The target is a barstar (barnase inhibitor) domain-containing protein from Gammaproteobacteria.

Target sequence: MSTAASQPAAITWWPRGQLDQPAIALDAGNKLNKSTLLRALSESFRFPDYFGGNWDAAYDLLLDEVDQLTAPALWRFSIDGAAEVDKADLADWIQLMADLCAYAESREHGLRVEIYSDAQVE

Starting minibinder, 63 residues: PPPRSASRRNARGRYTYRDIAERFEKFRIAWNRARRRGASDADLLGLIDNRLGFLEAVLRAPQ

Backbone model:
Amino acid sequence: MSTAASQPAAITWWPRGQLDQPAIALDAGNKLNKSTLLRALSESFRFPDYFGGNWDAAYDLLLDEVDQLTAPALWRFSIDGAAEVDKADLADWIQLMADLCAYAESREHGLRVEIYSDAQVE
Amino acid sequence: PPPRSASRRNARGRYTYRDIAERFEKFRIAWNRARRRGASDADLLGLIDNRLGFLEAVLRAPQ
């Protein structure tokens, strides 16, 4: 069961216990919110110093990442089960990922997103 | 695994004309998405500020 409205097939949720490769943690300090989500993206994708921490700027920067793909990519994320989750912020992040997956498909790039979560998201 | 994000500049630290042109095309896509999702004026200004940062980086790149 997704934690937001309908998600594309390219986004898959797995139990945290199945995580056996590095993943980008979406939570920090026992919280998941807009700040932690944007920081996870900016640090992992090495956004430039002028990035001001906003969803639309993040999307803009991630379009470039998708266009530079030379092979199918799997972007792997995790959520600690103890984290206090802002559901609206998580929904915005999921929509961002969904829009990126749709963009990738339109450019014939293979992009999948996996989310490993111990959160109660049934 | 972290994505590959460092390739926006060539090995000499310059932006090619193609790099700049491709980034302009993506701005329109990002702008249209922001408008479709109902982004606030503050969100749109933040997107513009990000693009001004990119243009400034282009202007400061080595010749």
């Amino acid at each position: 069961m997704s934690t937001a409205a309908s998600q594309p097939a390219a986004i898959t949720w797995w139990p945290r216990g199945q995580l056996d490769q590095p993943a980008i943690a979406l939570d920090a300090g026992n919280k998941l919110n807009k700040s932690t989500l944007l920081r996870a993206l900016s640090e992992s994708f090495r956004f430039p110093d002028y990035f001001g921490g906003n969803w639309d700027a993040a999307y803009d920067l991630l379009l470039d990442e998708v266009d530079q793909l030379t092979a199918p990519a799997l972007w792997r994320f995790s959520i600690d089960g103890a984290a206090e989750v802002d559901k609206a912020d998580l929904a915005d992040w999921i929509q961002l990922m969904a829009d990126l997956c749709a963009y990738a498909e339109s450019r014939e790039h293979g992009l999948r997103v996996e989310i490993y979560s111990d959160a109660q998201v049934e | 695994p972290p994505p590959r994000s460092a390739s926006r500049r060539n090995a000499r630290g310059r932006y090619t004309y193609r790099d700049i042109a491709e980034r302009f095309e993506k701005f329109r896509i990002a702008w249209n998405r922001a408008r479709r999702r109902g982004a606030s004026d503050a969100d749109l200004l933040g997107l513009i500020d990000n693009r001004l940062g990119f243009l400034e980086a282009v202007l400061r790149a080595p010749q």

The site centred on an acidic, helical stretch of the target, where Asp56, Asp60, Asp64 and Asp67 lay among Ala57, Tyr59, Leu61 and Leu63. Beside it ran a target loop carrying Tyr50, Phe51, Gly52 and Asn54. The binder met this surface with two helices and an N-terminal loop. All structures and effects on binding here are a prediction model's guesses, presumably reasonable but not measured.

## Mutant 1: Leu47→Lys

Leu47→Lys, in the binder's second helix, was predicted to diminish binding severely. The leucine had rested against target Asp56 and Asp60, whereas the mutant could not be placed reliably on the target. Lysine might seem a natural partner for those acids, but this spot probably needed nonpolar packing, and burying a charge is costly. Leu47 stayed.

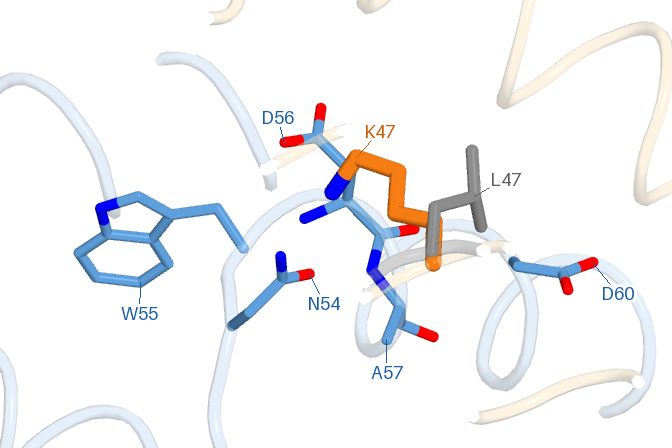
Leu47→Lys laid onto the earlier pose, with the old side chain gray, the new one orange, and target residues including Asp56, Ala57 and Asp60 blue. The close-ups each come from a single predicted structure, whose polar contacts are dashed; the text counts only contacts that most of the models share.

## Mutant 2: Arg4→Tyr

In the binder's loop, Arg4→Tyr scored about level with the starting design and was not kept. Arginine had grazed target Glu65, and tyrosine also brushed Phe45 and Arg46. Binder Arg8 lost its salt bridges to target Asp64 and Glu65, and binder Asp43 its backbone hydrogen bond to target Asn54, with no evident net cost.

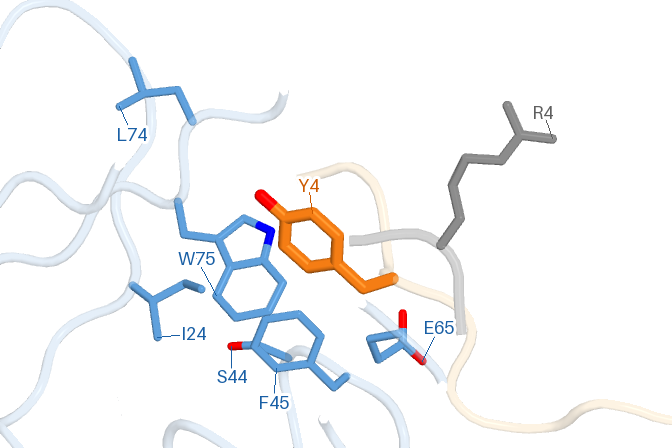
Arg4→Tyr near target Ser44, Phe45 and Glu65.

## Mutant 3: Asn50→Gln

Asn50→Gln, in the second helix, was predicted to boost binding. Asparagine had lain against target Tyr50 and Ala57 and hydrogen-bonded to Asp60. Glutamine preserved these contacts, reached target Phe51 and Leu61, and added hydrogen bonds to the backbone of Gly52 and Ala57. Its extra methylene probably carried the amide within reach of more partners.

Binder Arg23 also gained a salt bridge to target Asp60 and a hydrogen bond to that residue's backbone. This mutant became the best design so far.

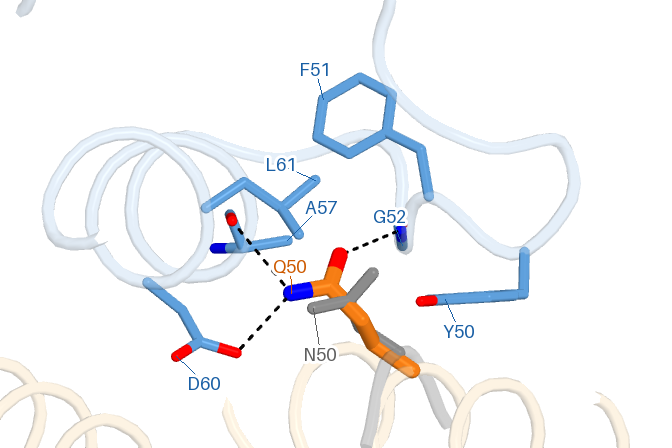
Asn50→Gln among target Tyr50, Phe51, Gly52, Ala57, Asp60 and Leu61.

## Mutant 4: Lys26→Arg

Predicted binding hardly moved with Lys26→Arg, in the first helix. Either positive side chain lay against target Leu63 and formed salt bridges with Asp64 and Asp67. Binder Arg23 lost its new bonds to target Asp60, suggesting that they were dispensable. Lysine was retained.

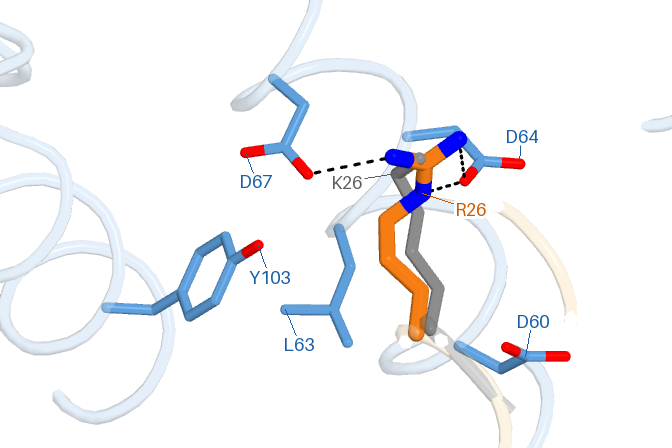
Lys26→Arg beside target Leu63, Asp64 and Asp67.

## Mutant 5: Ser7→Ala

The loop edit Ser7→Ala was predicted to be harmless, but offered no gain and was dropped. Neither residue touched the target consistently, so removing the hydroxyl broke no lasting bond to it.

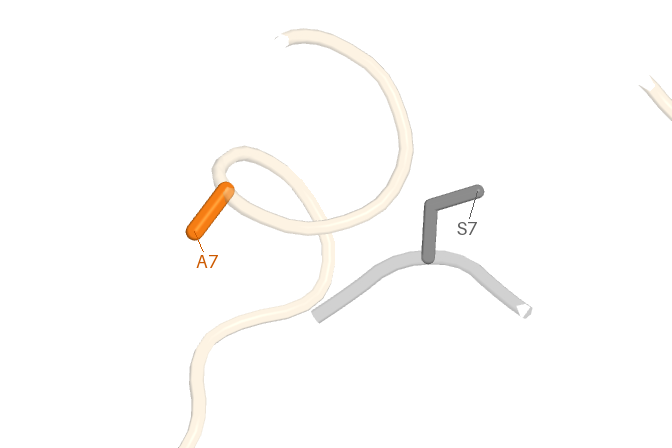
Ser7→Ala, with the old binder laid onto the new pose and no target residue close enough to draw.

## Mutant 6: Gln50→Ile

With Gln50→Ile, the design was expected to be a weaker binder. Isoleucine still nestled against target Tyr50, Phe51, Ala57 and Leu61, but a hydrocarbon side chain cannot hydrogen-bond to Gly52, Ala57 or Asp60. Binder Asp43 also lost its bond to target Asn54, and binder Phe54 came off target Tyr50. Packing alone apparently could not replace the amide, and glutamine stayed.

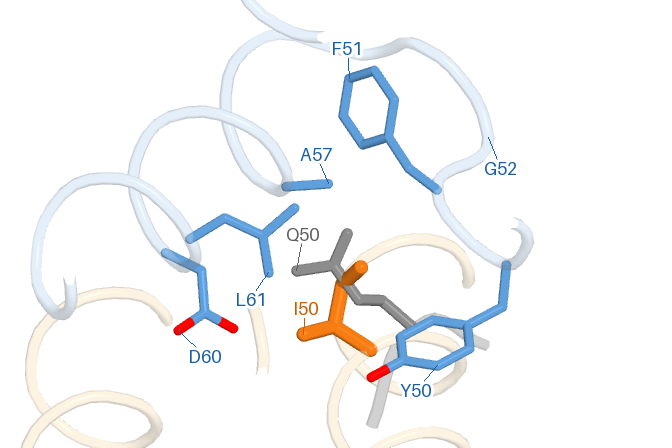
Gln50→Ile amid target Tyr50, Phe51, Ala57 and Leu61.

## Mutant 7: Ala42→His

Ala42→His, in the second helix, left predicted binding about the same and was not adopted. Alanine had only skimmed target Asn54, and the larger histidine found no lasting partner.

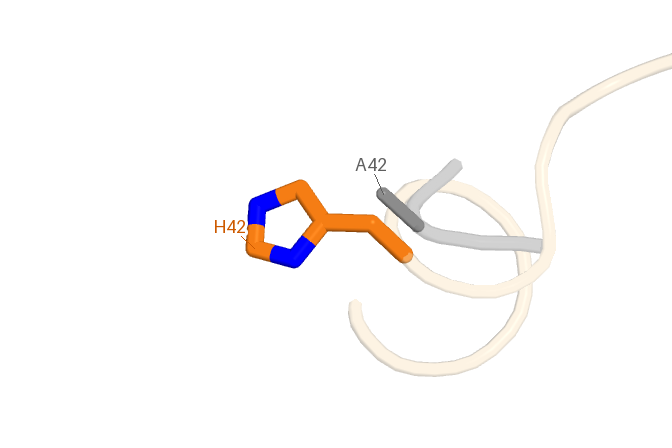
Ala42→His, with no target residue near enough to show.

## Mutant 8: Ala21→Leu

The first-helix edit Ala21→Leu scored alongside the best design so far. Neither residue engaged the target steadily, so the added hydrophobic surface seemingly went unused. Elsewhere, binder Arg4 drew near the similarly charged target Arg46. Alanine remained.

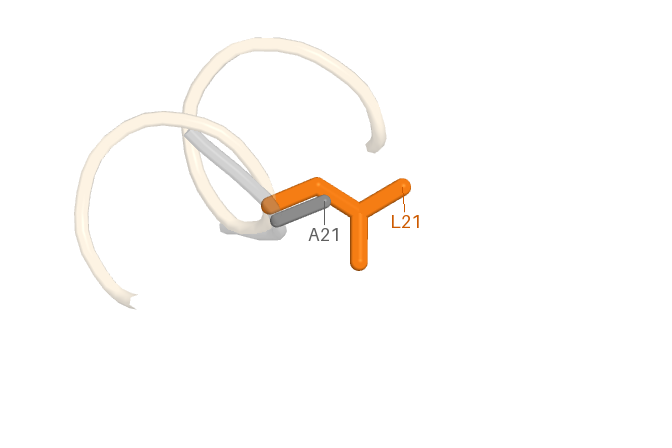
Ala21→Leu, with no target residue in drawing range.

## Mutant 9: Gln50→Leu

Predicted binding was far weaker after Gln50→Leu, which was rejected. Leucine touched target Tyr50, Ala57, Asp60 and Leu61, but gave up glutamine's hydrogen bonds and its contact with target Phe51. The bond from binder Asp43 to target Asn54 disappeared too.

As with isoleucine, the missing amide was the likely problem. Losing Phe51 and pressing a nonpolar group against Asp60 may explain the larger penalty.

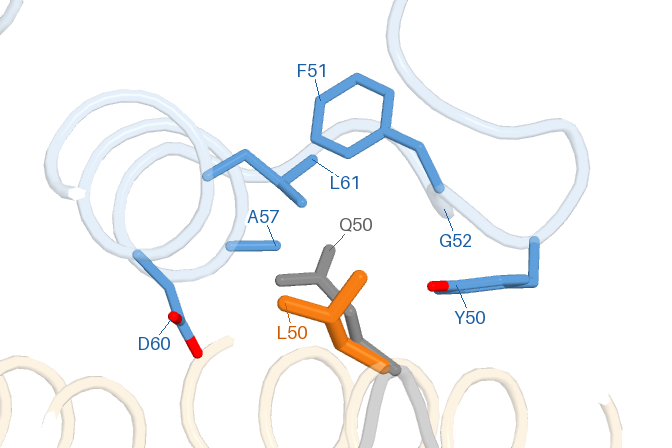
Gln50→Leu with target Tyr50, Phe51, Ala57, Asp60 and Leu61.

## Mutant 10: Arg23→Lys

Arg23→Lys, in the first helix, was predicted to be neutral. Lysine held the salt bridge to target Asp64 but lacked arginine's bonds to Asp60, again suggesting that those added little. The edit was set aside.

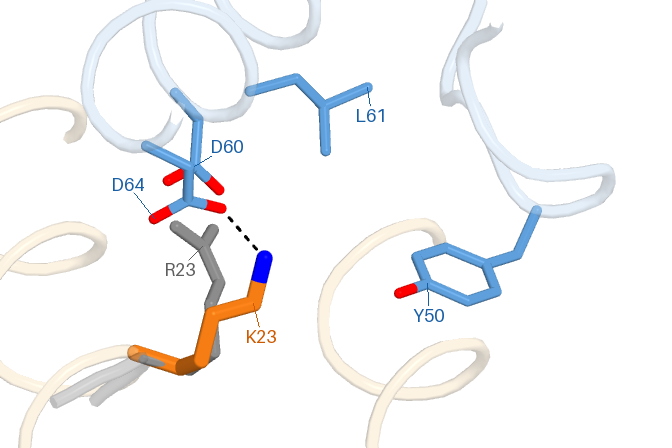
Arg23→Lys near target Asp60 and Asp64.

## Mutant 11: Gln50→Asp

Gln50→Asp scored below the best design so far. Aspartate kept contact with target Tyr50 and Ala57 and a hydrogen bond to the Gly52 backbone. It no longer reached Phe51 or Leu61 or hydrogen-bonded to Ala57 or Asp60, and binder Asp43 again let go of target Asn54.

A carboxylate cannot donate hydrogen bonds, so this shorter, negative side chain was probably a poor neighbour for target Asp60. Glutamine was kept.

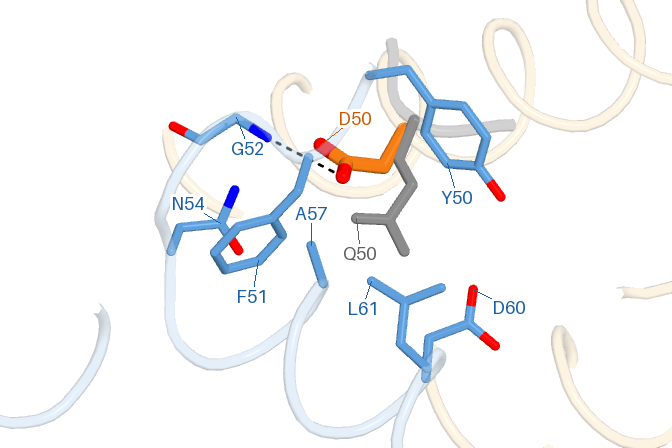
Gln50→Asp beside target Tyr50, Gly52, Ala57 and Asp60.

## Mutant 12: Lys26→Leu

Lys26→Leu made little difference to predicted binding and was not carried forward. Leucine still lay against target Leu63, Asp64 and Asp67, without lysine's salt bridges. Packing may have mattered more than charge here, since exposed ion pairs often gain little over contact with water.

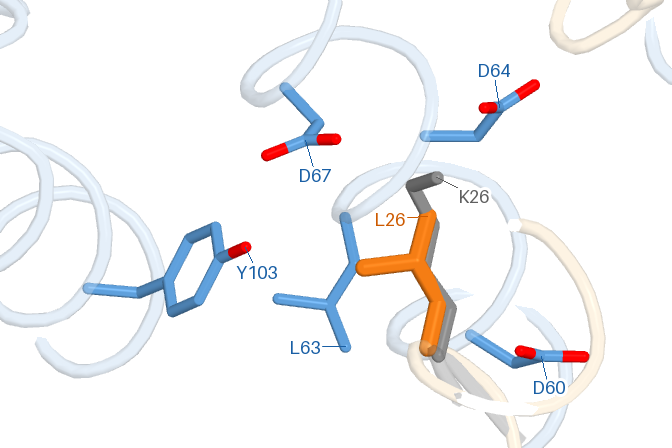
Lys26→Leu alongside target Leu63, Asp64 and Asp67.

## Mutant 13: Asp43→Glu

In the second helix, Asp43→Glu was expected to bind about equally well. The backbone hydrogen bond to target Asn54 survived, though packing against it did not, and the negative charge remained close to target Asp56. The chemistry had changed little, and aspartate stayed.

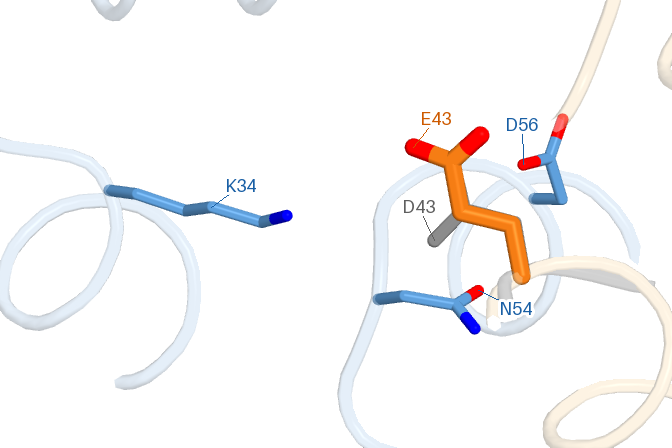
Asp43→Glu near target Lys34, Asn54 and Asp56.

## Mutant 14: Arg51→Gln

Arg51→Gln, also in the second helix, was predicted to be helpful. Arginine had formed a salt bridge with target Asp60, while glutamine made no persistent target contact, so the contacts did not explain the gain. Possibly arginine crowded an acid already served by binder Arg23 and Gln50. This mutant, carrying Gln50 and Gln51, became the best design so far.

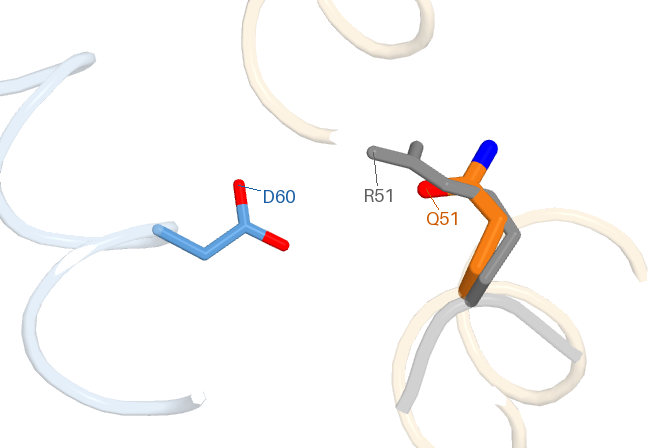
Arg51→Gln with target Asp60.

## Mutant 15: Lys26→Arg

Repeated with binder Gln51 in place, Lys26→Arg scored on a par with the best design so far. Arginine again reproduced lysine's contact with target Leu63 and its salt bridges to Asp64 and Asp67, and was not kept.

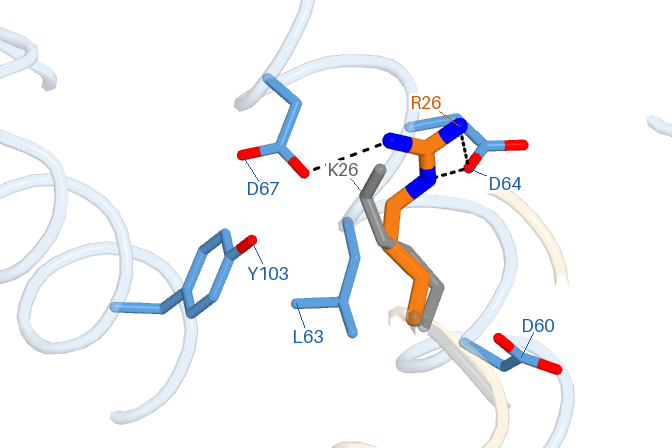
Lys26→Arg next to target Leu63, Asp64 and Asp67.

## Mutant 16: Ser7→Ala

On the new background, Ser7→Ala left predicted binding essentially unchanged. Serine had no steady partner, and alanine made only glancing contact with target Tyr50, presumably too light to matter. Serine remained.

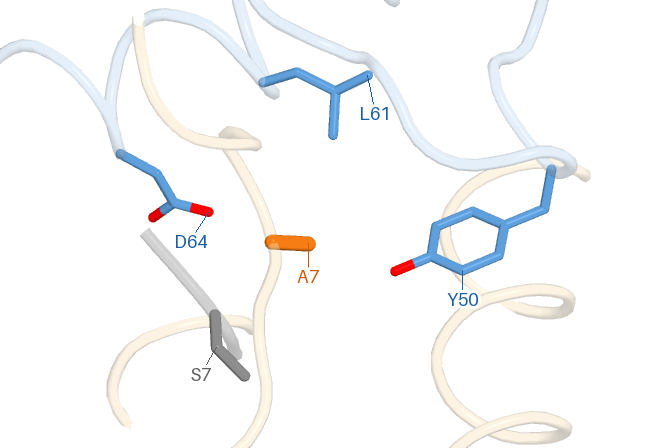
Ser7→Ala near target Tyr50, Leu61 and Asp64, with the old binder laid onto the new pose.

## Mutant 17: Arg8→His

Arg8→His, in the loop, was predicted to be neither helpful nor harmful, and was dropped. Arginine's salt bridge to target Asp64 gave way to a faint touch from the shorter, mostly uncharged histidine. That ion pair apparently contributed little.

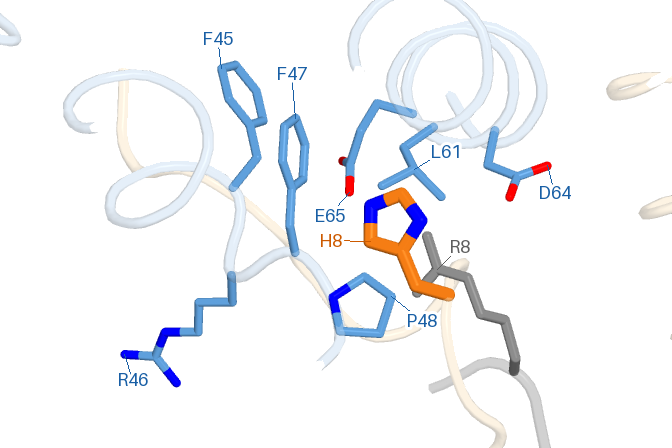
Arg8→His near target Phe45, Asp64 and Glu65, with the old binder laid onto the new pose.

## Mutant 18: Ala42→Glu

Predicted binding held steady with Ala42→Glu. Like alanine, glutamate merely brushed target Asn54, consistent with a position on the rim. Binder Lys26 lost its salt bridge to target Asp64 and approached the positive target Arg107. The edit was not retained.

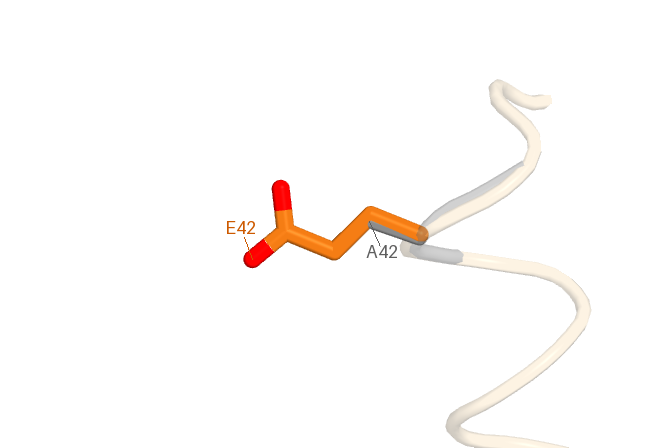
Ala42→Glu, with no target residue close enough to appear.

## Mutant 19: Glu25→Asp

Glu25→Asp, in the first helix, scored about the same as the best design so far and was left out. The shorter acid lost glutamate's salt bridge to target Arg107. Binder Lys26 again came near that arginine and gave up its bridge to target Asp64, so neither pairing seemed essential.

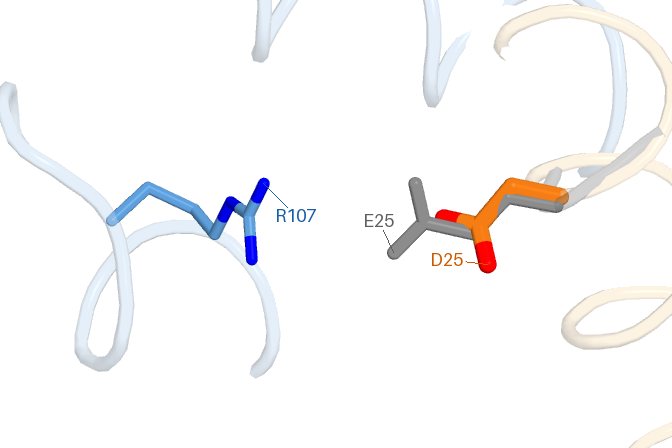
Glu25→Asp with target Arg107.

## The final design

The best design overall carried Asn50→Gln and Arg51→Gln, and was expected to be a far stronger binder than the start.

Final sequence: PPPRSASRRNARGRYTYRDIAERFEKFRIAWNRARRRGASDADLLGLIDQQLGFLEAVLRAPQ

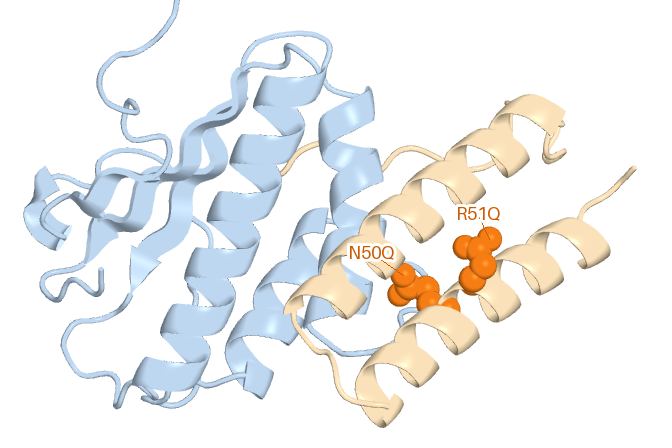
The whole final complex, with the target pale blue, the binder pale orange, and binder Gln50 and Gln51 as orange spheres.

## What this target wants from a binder

The clearest predicted preferences lay on the binder's second helix. Position 50 favored glutamine, apparently for an amide that could bond to target Gly52, Ala57 and Asp60 while the side chain packed among Tyr50, Phe51 and Leu61. Position 47 favored leucine over lysine against target Asp56 and Asp60, and position 51 favored neutral glutamine over arginine.

On the first helix, binder position 26 accepted lysine, arginine or leucine, and position 23 either lysine or arginine. Binder Ile29, Ala30, Ala34 and Phe54 supplied further packing, while Arg33 and Arg37 paired with target Asp56, but these were never edited, so their needs remained untested. Edits in the loop and at binder positions 21, 25, 42 and 43 changed little.

The predictions argued against lysine at binder position 47, and against shorter, acidic or purely hydrophobic residues at 50. Even on this acidic surface, they favored close packing and well-placed hydrogen bonds over simply supplying positive charge.